Fitting a nanobody to a DUF3791 domain-containing protein

How can a binder cover a mostly helical surface on which hydrophobic side chains lie beside charged ones? Burying the former is favorable, but the latter give up their water at a cost. That is the problem posed by this site on a DUF3791 domain-containing protein from Bacillota.

The target sequence, possibly one domain of the protein: MAEKINEKDKMDFTIDTLIAMVVEELSEDLGKDSKEILADFCISKTGKALYDESTKLWWNGPSYIADIYKKELAVRESGK

The starting nanobody: DVQLVESGGGLVQPGGSLRLSCAASGFTSGIITMGWFRQAPGKEREFIGAIVILTGRTFYAVSVKGRFTISRDNSKNTLYLQMNSLRPEDTAVYYCAAGGLDRNFAKDYDYWGQGTLVTVSS

The two are predicted to dock like this:
């Protein structure tokens, strides 16, 4: 496995598939188009943290990450 | 129901090029990744590369990186594998797969085509 894909690409592949799973779950939950959610998620605090390998957020499942994003949205909508 | 149909296989000389197609139908929102695998006689199925459908990003096995390119036609729901600089070692049955929830393992793909034979020989 590791020798079939270099380590950088393997990590990027894992993160990219996780993003797709998170966005699809959010699309279902929020009733919005997945391309729109992808764009908003990638520039969000949650999305940026997921891309930052040092946070280890990508070690978590998609539902956990989706919940973090929903909390971010709730704070943003309330102006707090 | 997801159905995958490969085409484009055939006989090609070393150094040649070939483009494989995978027509997909019946997709559901649960399909995250499409990929290409190959299997030579007597060997285990080998990962070639994959595309994450939502993001469009592609990933390749080291053995084919720089020679093979995956692309997808969004309007026709078709996955392509462009194979350049072909070698006799590339001779195999090539399979299209969909699902791929958990990385580049064949066990993570739920749907498979029947395969198309590529023979690289003088």
């Amino acid at each position: 496995m590791a020798e079939k894909i270099n380590e950088k690409d393997k990590m990027d592949f894992t993160i990219d598939t996780l993003i797709a799973m998170v966005v699809e779950e959010l699309s279902e939950d929020l009733g919005k188009d997945s391309k729109e959610i992808l764009a908003d998620f990638c520039i969000s605090k949650t999305g940026k943290a997921l891309y930052d390998e040092s946070t280890k957020l990508w070690w978590n499942g998609p539902s956990y990450i989706a919940d973090i994003y929903k909390k971010e949205l709730a704070v943003r909508e309330s102006g707090k | 129901d997801v159905q995958l149909v490969e085409s484009g296989g055939g006989l090609v000389q070393p150094g040649g090029s070939l483009r494989l197609s995978c027509a997909a139908s019946g997709f559901t929102s649960g399909i995250i990744t499409m990929g290409w695998f190959r299997q030579a006689p007597g060997k285990e199925r080998e990962f070639i590369g994959a595309i994450v459908i939502l993001t469009g990003r592609t990933f390749y096995a080291v053995s084919v990186k720089g020679r093979f390119t995956i692309s997808r036609d969004n309007s026709k729901n078709t996955l392509y594998l462009q194979m350049n600089s072909l070698r006799p070692e590339d001779t195999a049955v090539y399979y299209c797969a969909a699902g791929g929830l958990d990385r580049n393992f064949a066990k993570d793909y739920d749907y498979w085509g029947q395969g198309t034979l590529v023979t690289v020989s003088s």

Numbering runs sequentially along each chain, without an antibody scheme. The starting binder meets target residues including Phe13, Asp16 and Met21 through its CDR1 and CDR2 loops and framework. Every structure and outcome here is computed, and none is measured. Each candidate mutates the baseline, the best binder so far, and is compared with it.

Would p.Thr33Tyr/p.Ala50Phe be preferred over the baseline for engaging the target?

Result: No, the baseline is predicted to bind far better. Binder Thr33 in CDR1 and Ala50 in CDR2 both rest against target Phe13, and the candidate cannot be placed reliably. The new rings probably crowd that residue, though neither mutation can be blamed alone.

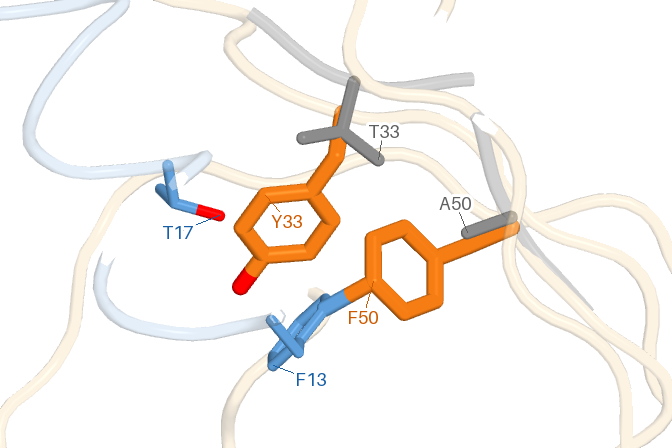
The p.Thr33Tyr/p.Ala50Phe sites beside target Phe13 and Thr17, with old side chains gray, new ones orange and target residues blue. Only one of the repeated predictions is pictured each time, with dashes for its possible hydrogen bonds; the text goes by what most predictions agree on, which may be fewer bonds.

After p.Leu54Tyr, does the binder attach better than before?

Result: No, it is predicted to attach far less well. In CDR2, Leu54 nestles against target Ala20, Val23 and Leu38. Tyrosine leaves the binding geometry uncertain, perhaps because a rigid ring with a polar tip fits this aliphatic patch poorly.

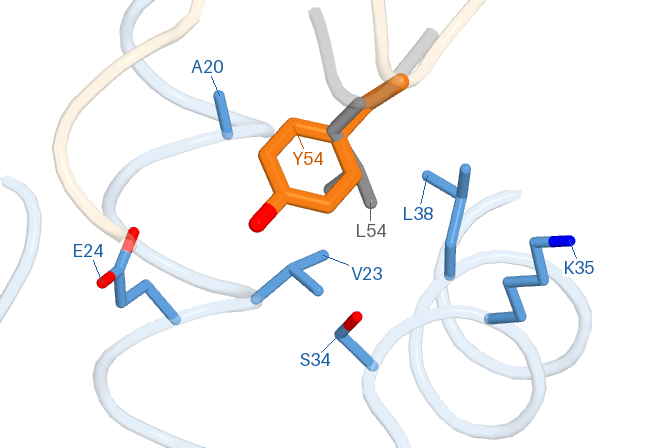
The p.Leu54Tyr site with target Ala20, Val23 and Leu38.

What does p.Arg57Asn do to complex formation?

Result: Complex formation is predicted to be strongly disfavored. Arg57 in CDR2 lies against target Asp12 and Asp16 and forms a salt bridge with Asp12. With asparagine no dependable arrangement emerges, suggesting that this acidic stretch needs arginine's reach or charge.

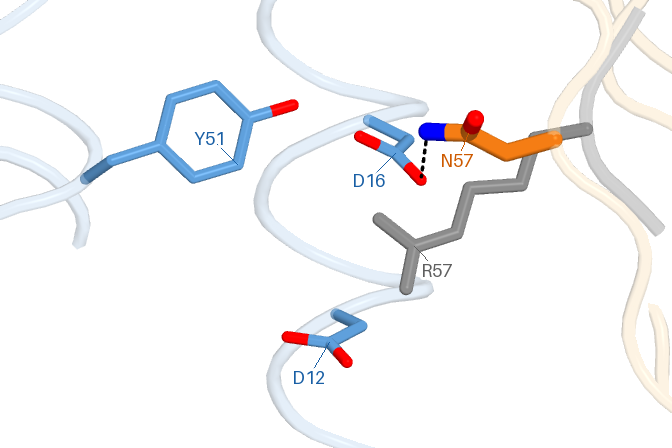
The p.Arg57Asn site with target Asp12, Asp16 and Tyr51.

In which direction, if any, does p.Leu54Pro move binding?

Result: Downward, with predicted binding deteriorating sharply. Leucine's fit against target Ala20, Val23 and Leu38 gives way to an uncertain model. Proline has less reach and restricts the backbone, so it may both uncover the patch and distort CDR2.

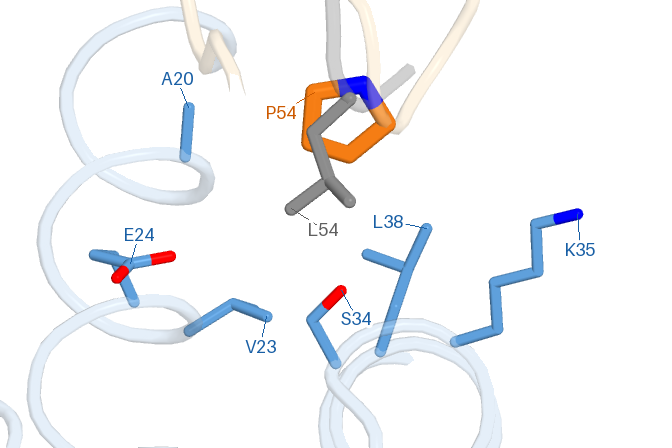
The p.Leu54Pro site with target Ala20, Val23 and Leu38.

Is p.Leu54Arg predicted to strengthen or weaken binding?

Result: It is predicted to weaken it greatly. The candidate has no trustworthy placement from which to read contacts. Arginine would put a charge where leucine meets the target's nonpolar side chains, which probably cannot repay the cost of removing its water.

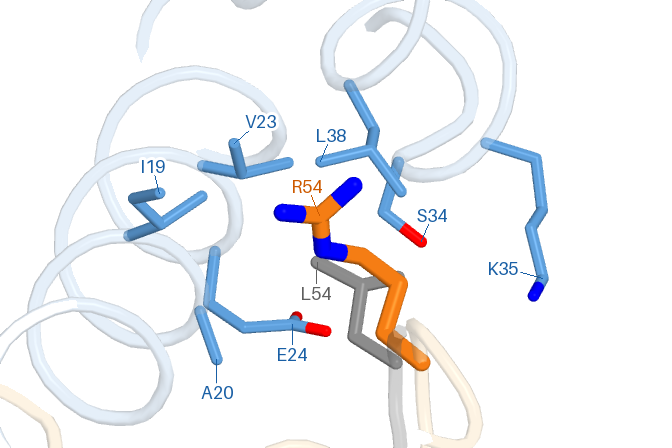
The p.Leu54Arg candidate laid onto the earlier pose, near target Ala20, Val23, Glu24 and Leu38.

With p.Lys107Phe in the binder, would the complex be more or less stable?

Result: More stable, by prediction, and this candidate becomes the baseline. Lys107 in CDR3 has no lasting contact, whereas phenylalanine lies against target Ile5, Lys10 and Phe13. The ring plausibly buries more nonpolar surface, which can include the hydrocarbon stem of the target's lysine.

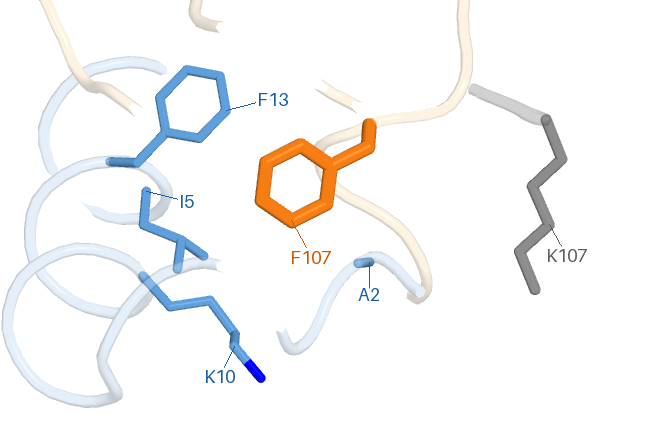
The p.Lys107Phe site with target Ile5, Lys10 and Phe13, the old binder laid onto the new pose.

Would p.Thr55Ser/p.Tyr109Leu be preferred over the baseline?

Result: No, the baseline is expected to bind far better. Thr55 in CDR2 hydrogen-bonds to target Asp16 and touches Leu38, while serine only grazes Asp16. In CDR3, leucine loses Tyr109's faint contact with target Phe13, and binder Phe107 also leaves that ring, though contacts form elsewhere. Threonine's methyl group may hold its hydroxyl in position, but the two mutations' effects cannot be separated.

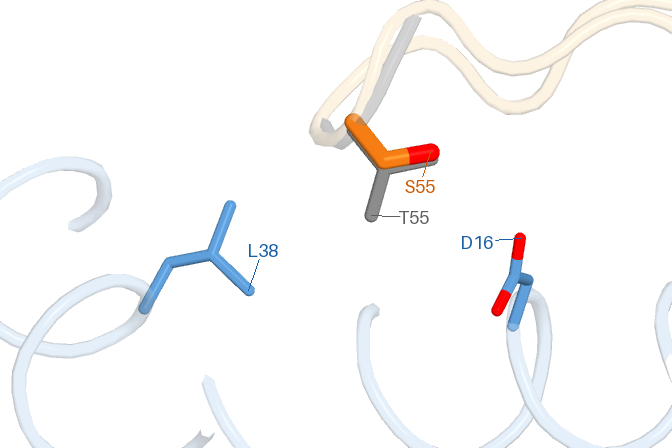
The p.Thr55Ser site with target Asp16 and Leu38.

Does the binder attach better after p.Leu54Lys?

Result: No, modelled attachment is far poorer. In this baseline, Leu54 touches target Ala20, Val23, Ser34 and Leu38, with a backbone hydrogen bond to Lys35. Lysine yields no convincing complex. As with arginine, a charged end seems ill suited to this largely nonpolar patch.

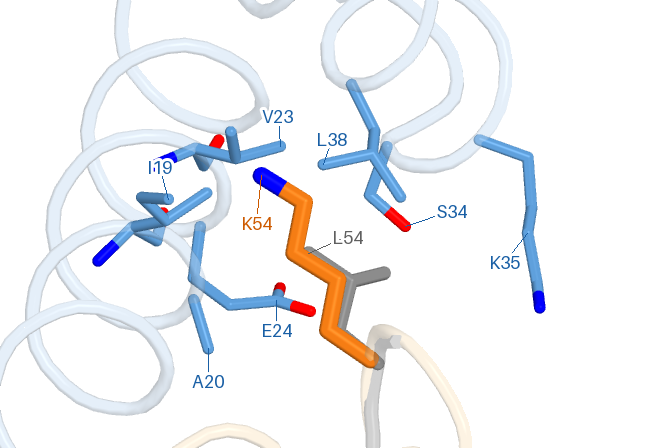
The p.Leu54Lys candidate laid onto the earlier pose, near target Ala20, Val23, Ser34, Lys35 and Leu38.

How does p.Gly30Ser affect complex formation?

Result: Complex formation is predicted to be favored, and the mutation joins the baseline. Neither residue at this CDR1 position steadily touches the target. Elsewhere, binder Arg103 gains hydrogen bonds to the backbone of target Trp58 and Asn60, and binder Phe59 trades target Asp16 for Asp9. Binder Leu54 loses its bond to target Lys35, and binder Phe107 its contact with target Phe13. Serine may restrain the loop, but the contacts give no direct explanation.

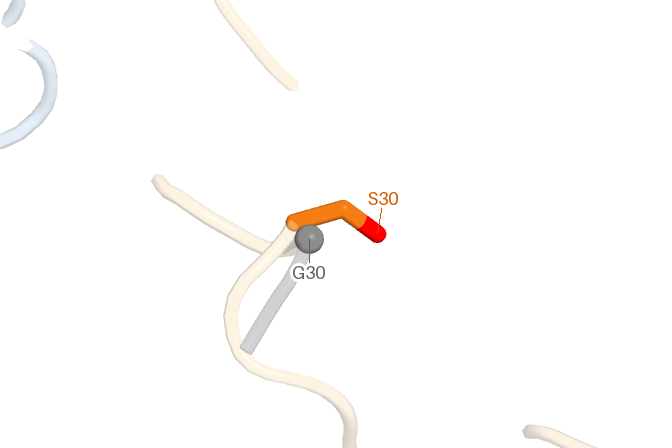
The p.Gly30Ser site, with no target residue near enough to draw.

Which way, if at all, does binding move with p.Val52Tyr/p.Arg103Tyr?

Result: Downward, by a large predicted margin. Val52 in CDR2 sits against target Phe13, Asp16 and Thr17, while Arg103 in CDR3 bonds to the target backbone. The candidate's placement is unresolved. Crowding at the first position and lost hydrogen bonds at the second are both possible causes.

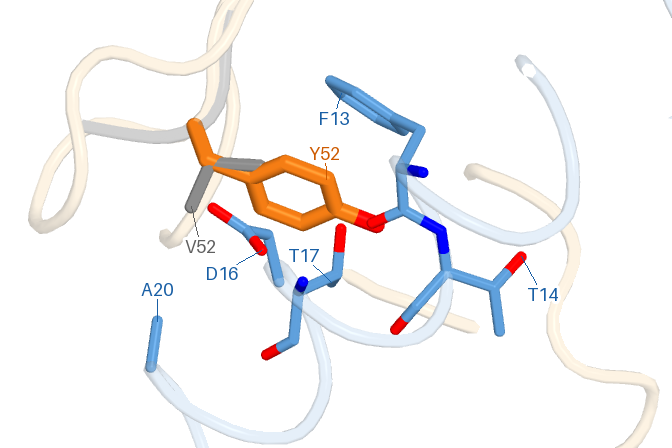
The p.Val52Tyr site, with the candidate laid onto the earlier pose, near target Phe13, Asp16 and Thr17.

Should p.Leu54His strengthen or weaken binding?

Result: It is predicted to weaken it greatly. Histidine keeps contact with target Ala20 and hydrogen-bonds to Glu24, but abandons Val23 and Leu38. Binder Ile32 also reaches target Ala20. The new polar bond apparently cannot replace leucine's hydrophobic fit.

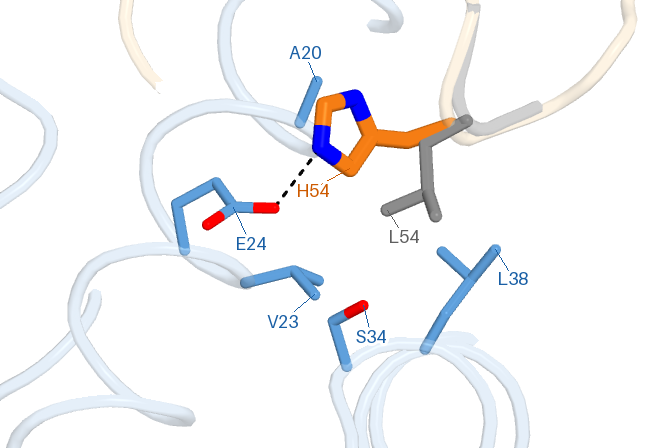
The p.Leu54His site with target Ala20, Val23, Glu24 and Leu38.

Would p.Arg103Met make the complex more or less stable?

Result: About equally stable in the prediction, so the baseline keeps arginine. Methionine gives up the hydrogen bonds to the backbone of target Trp58 and Asn60 and merely brushes Thr14. Those bonds seem to add little, perhaps because water serves the same groups nearly as well.

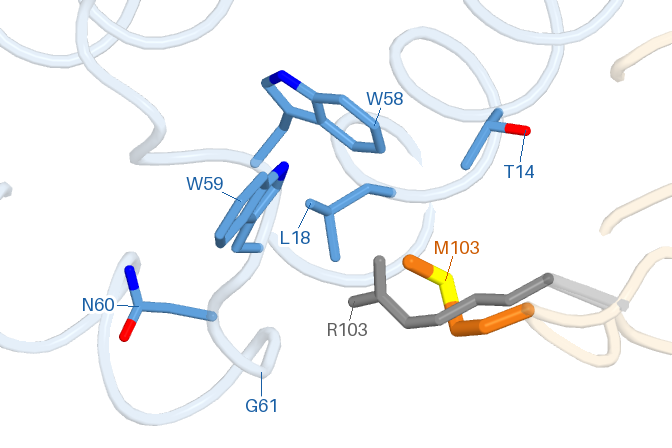
The p.Arg103Met site with target Thr14, Trp58 and Asn60.

Would p.Val52Phe be preferred over the baseline for engaging the target?

Result: No, the baseline is predicted to bind far better. Valine fits against target Phe13, Asp16 and Thr17, whereas phenylalanine leaves no credible docking arrangement. This single mutation suggests that the space is too tight for a ring, which could also explain the earlier tyrosine candidate at this position.

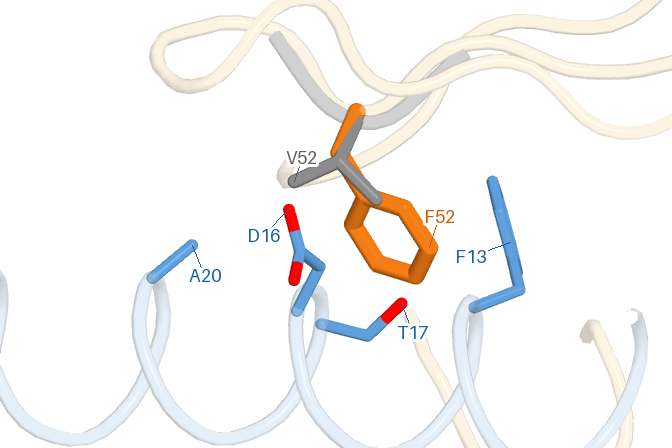
The p.Val52Phe candidate laid onto the earlier pose, near target Phe13, Asp16, Thr17 and Ala20.

After p.Ile32Phe/p.Val52Phe, does the binder attach better?

Result: No, it is expected to attach far less well. Ile32 in CDR1 covers target Thr17 and Met21, next to the surface under binder Val52. With both enlarged, the binder cannot be positioned with confidence. Since p.Val52Phe is damaging alone, this says little about position 32.

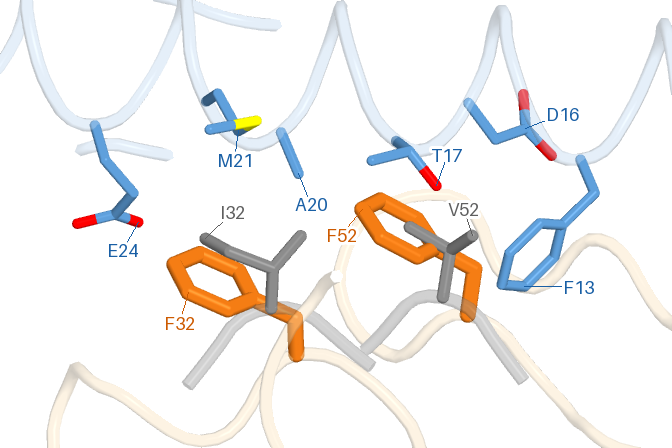
The p.Ile32Phe/p.Val52Phe sites with target Phe13, Asp16, Thr17 and Met21.

What is the effect of p.Val52Ala/p.Leu101Ile on complex formation?

Result: Complex formation is predicted to be strongly disfavored. Binder Ala52 retains target Phe13 but loses Asp16 and Thr17. In CDR3, Ile101 keeps only Met21 of leucine's target partners, Thr17 and Met21. Binder Thr33 also loses target Thr17. Despite gains elsewhere, the helix may be left poorly covered, although neither mutation is isolated.

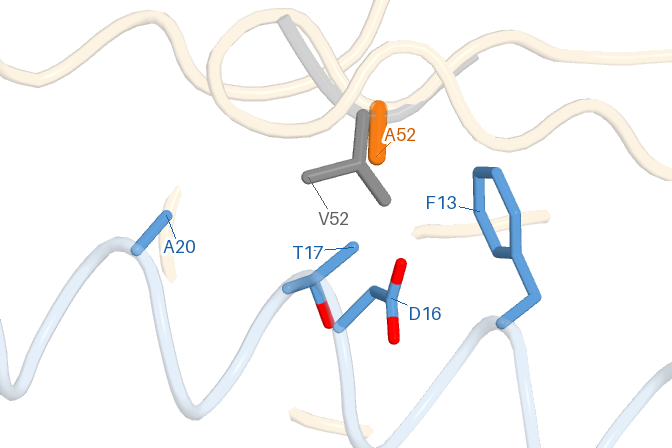
The p.Val52Ala site with target Phe13, Asp16, Thr17 and Ala20.

For p.Ala50Met/p.Phe105Glu, what is the direction of any change in binding?

Result: Downward, and steeply so in the prediction. Binder Met50 touches target Phe13 as alanine does. Phe105 in CDR3 lies against target Lys10 and Phe13, but glutamate finds no steady partner. Lost aromatic packing is a plausible cause, though methionine's bulk may also matter.

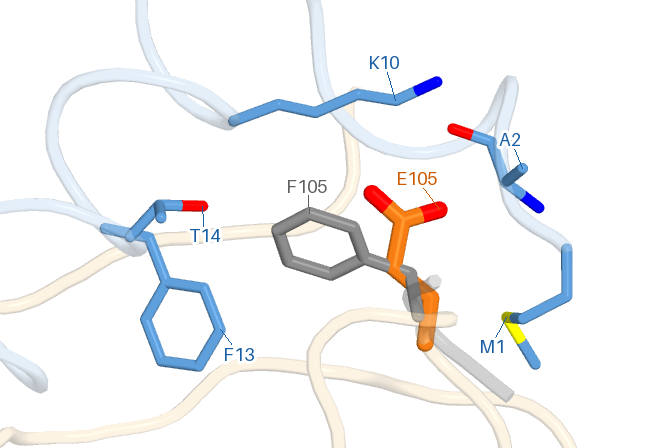
The p.Phe105Glu site with target Lys10, Phe13 and Thr14.

Is p.Gly99Lys/p.Leu101Pro predicted to strengthen or weaken binding?

Result: It is predicted to strengthen it, and both CDR3 mutations enter the baseline. Gly99 has no steady contact, but lysine reaches target Thr17 and Met21, the surface Leu101 covers beforehand, while Pro101 only skims Met21. The binder shifts, bringing its Asn104 onto target Pro62 and its Ala106 onto target Phe13 as some other contacts lapse. Lysine's stem may take over the packing while proline shapes the loop, but the credit belongs to the pair.

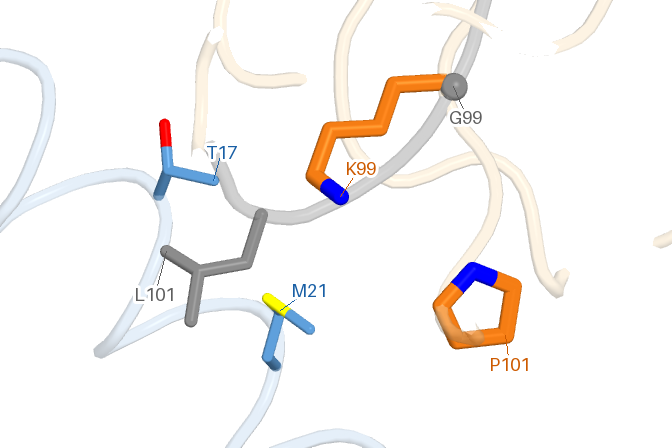
The p.Gly99Lys/p.Leu101Pro sites with target Thr17 and Met21, the old binder laid onto the new pose.

If p.Leu54Gly goes into the binder, is the complex more or less stable?

Result: Far less stable, as modelled. Leucine covers target Ala20, Val23, Ser34 and Leu38, whereas glycine scarcely reaches Ala20 and Leu38. The binder shifts and its Asn104 leaves target Pro62. Removing the side chain probably takes away a hydrophobic anchor.

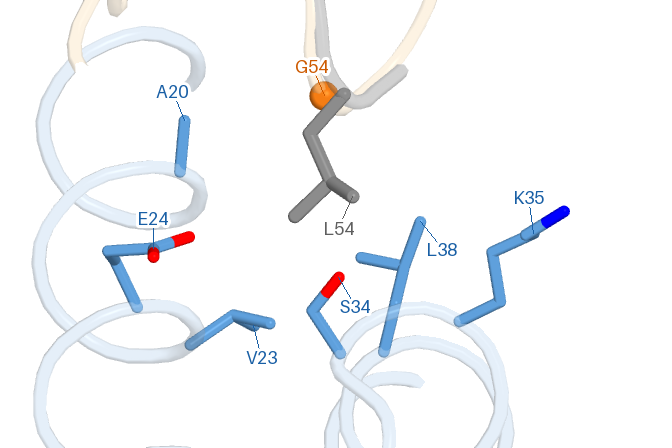
The p.Leu54Gly site with target Ala20, Val23, Ser34 and Leu38.

Would p.Asn104Val be preferred over the baseline?

Result: No, predicted binding is about the same, and asparagine stays. Both side chains at this CDR3 position lean on target Pro62, suggesting that the contact depends little on polarity.

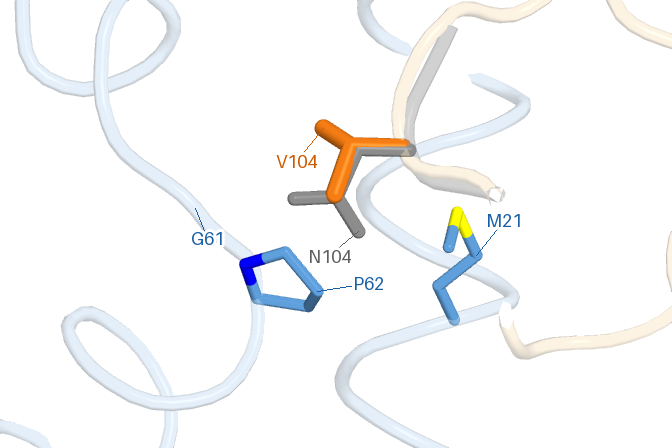
The p.Asn104Val site with target Met21, Gly61 and Pro62.

The best design overall carries p.Gly30Ser/p.Gly99Lys/p.Leu101Pro/p.Lys107Phe. It is predicted to bind far better than the start, with a confidently modelled interface.

Its sequence: DVQLVESGGGLVQPGGSLRLSCAASGFTSSIITMGWFRQAPGKEREFIGAIVILTGRTFYAVSVKGRFTISRDNSKNTLYLQMNSLRPEDTAVYYCAAKGPDRNFAFDYDYWGQGTLVTVSS

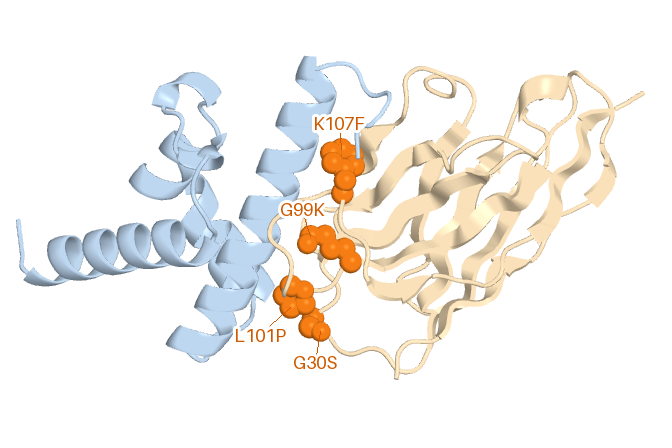
The whole final complex, with the target pale blue, the binder pale orange and side chains that differ from the start as orange spheres.

The predictions favor a closely fitted CDR2. Binder position 54 wants leucine against target Ala20, Val23 and Leu38, and position 52 a compact branched residue such as valine beside target Phe13. The target's acidic Asp12 and Asp16 suit the long, positive binder Arg57. Binder Thr55 supplies a hydrogen bond to target Asp16, and the small binder Thr33 and Ala50 sit against target Phe13, though support for these three comes only from paired mutations. In the framework, Phe47 and Val62 cover target Ile5 and Lys65 pairs with target Asp9, all untested.

In CDR3, the predictions favor phenylalanine at 107 and lysine at 99 together with proline at 101, while 103 and 104 tolerate the replacements tried. Serine is preferred to glycine at CDR1 position 30, apparently indirectly. The changes to avoid in the binder are rings at 52, a short neutral residue at 57, and aromatic or positively charged residues, proline or glycine at 54.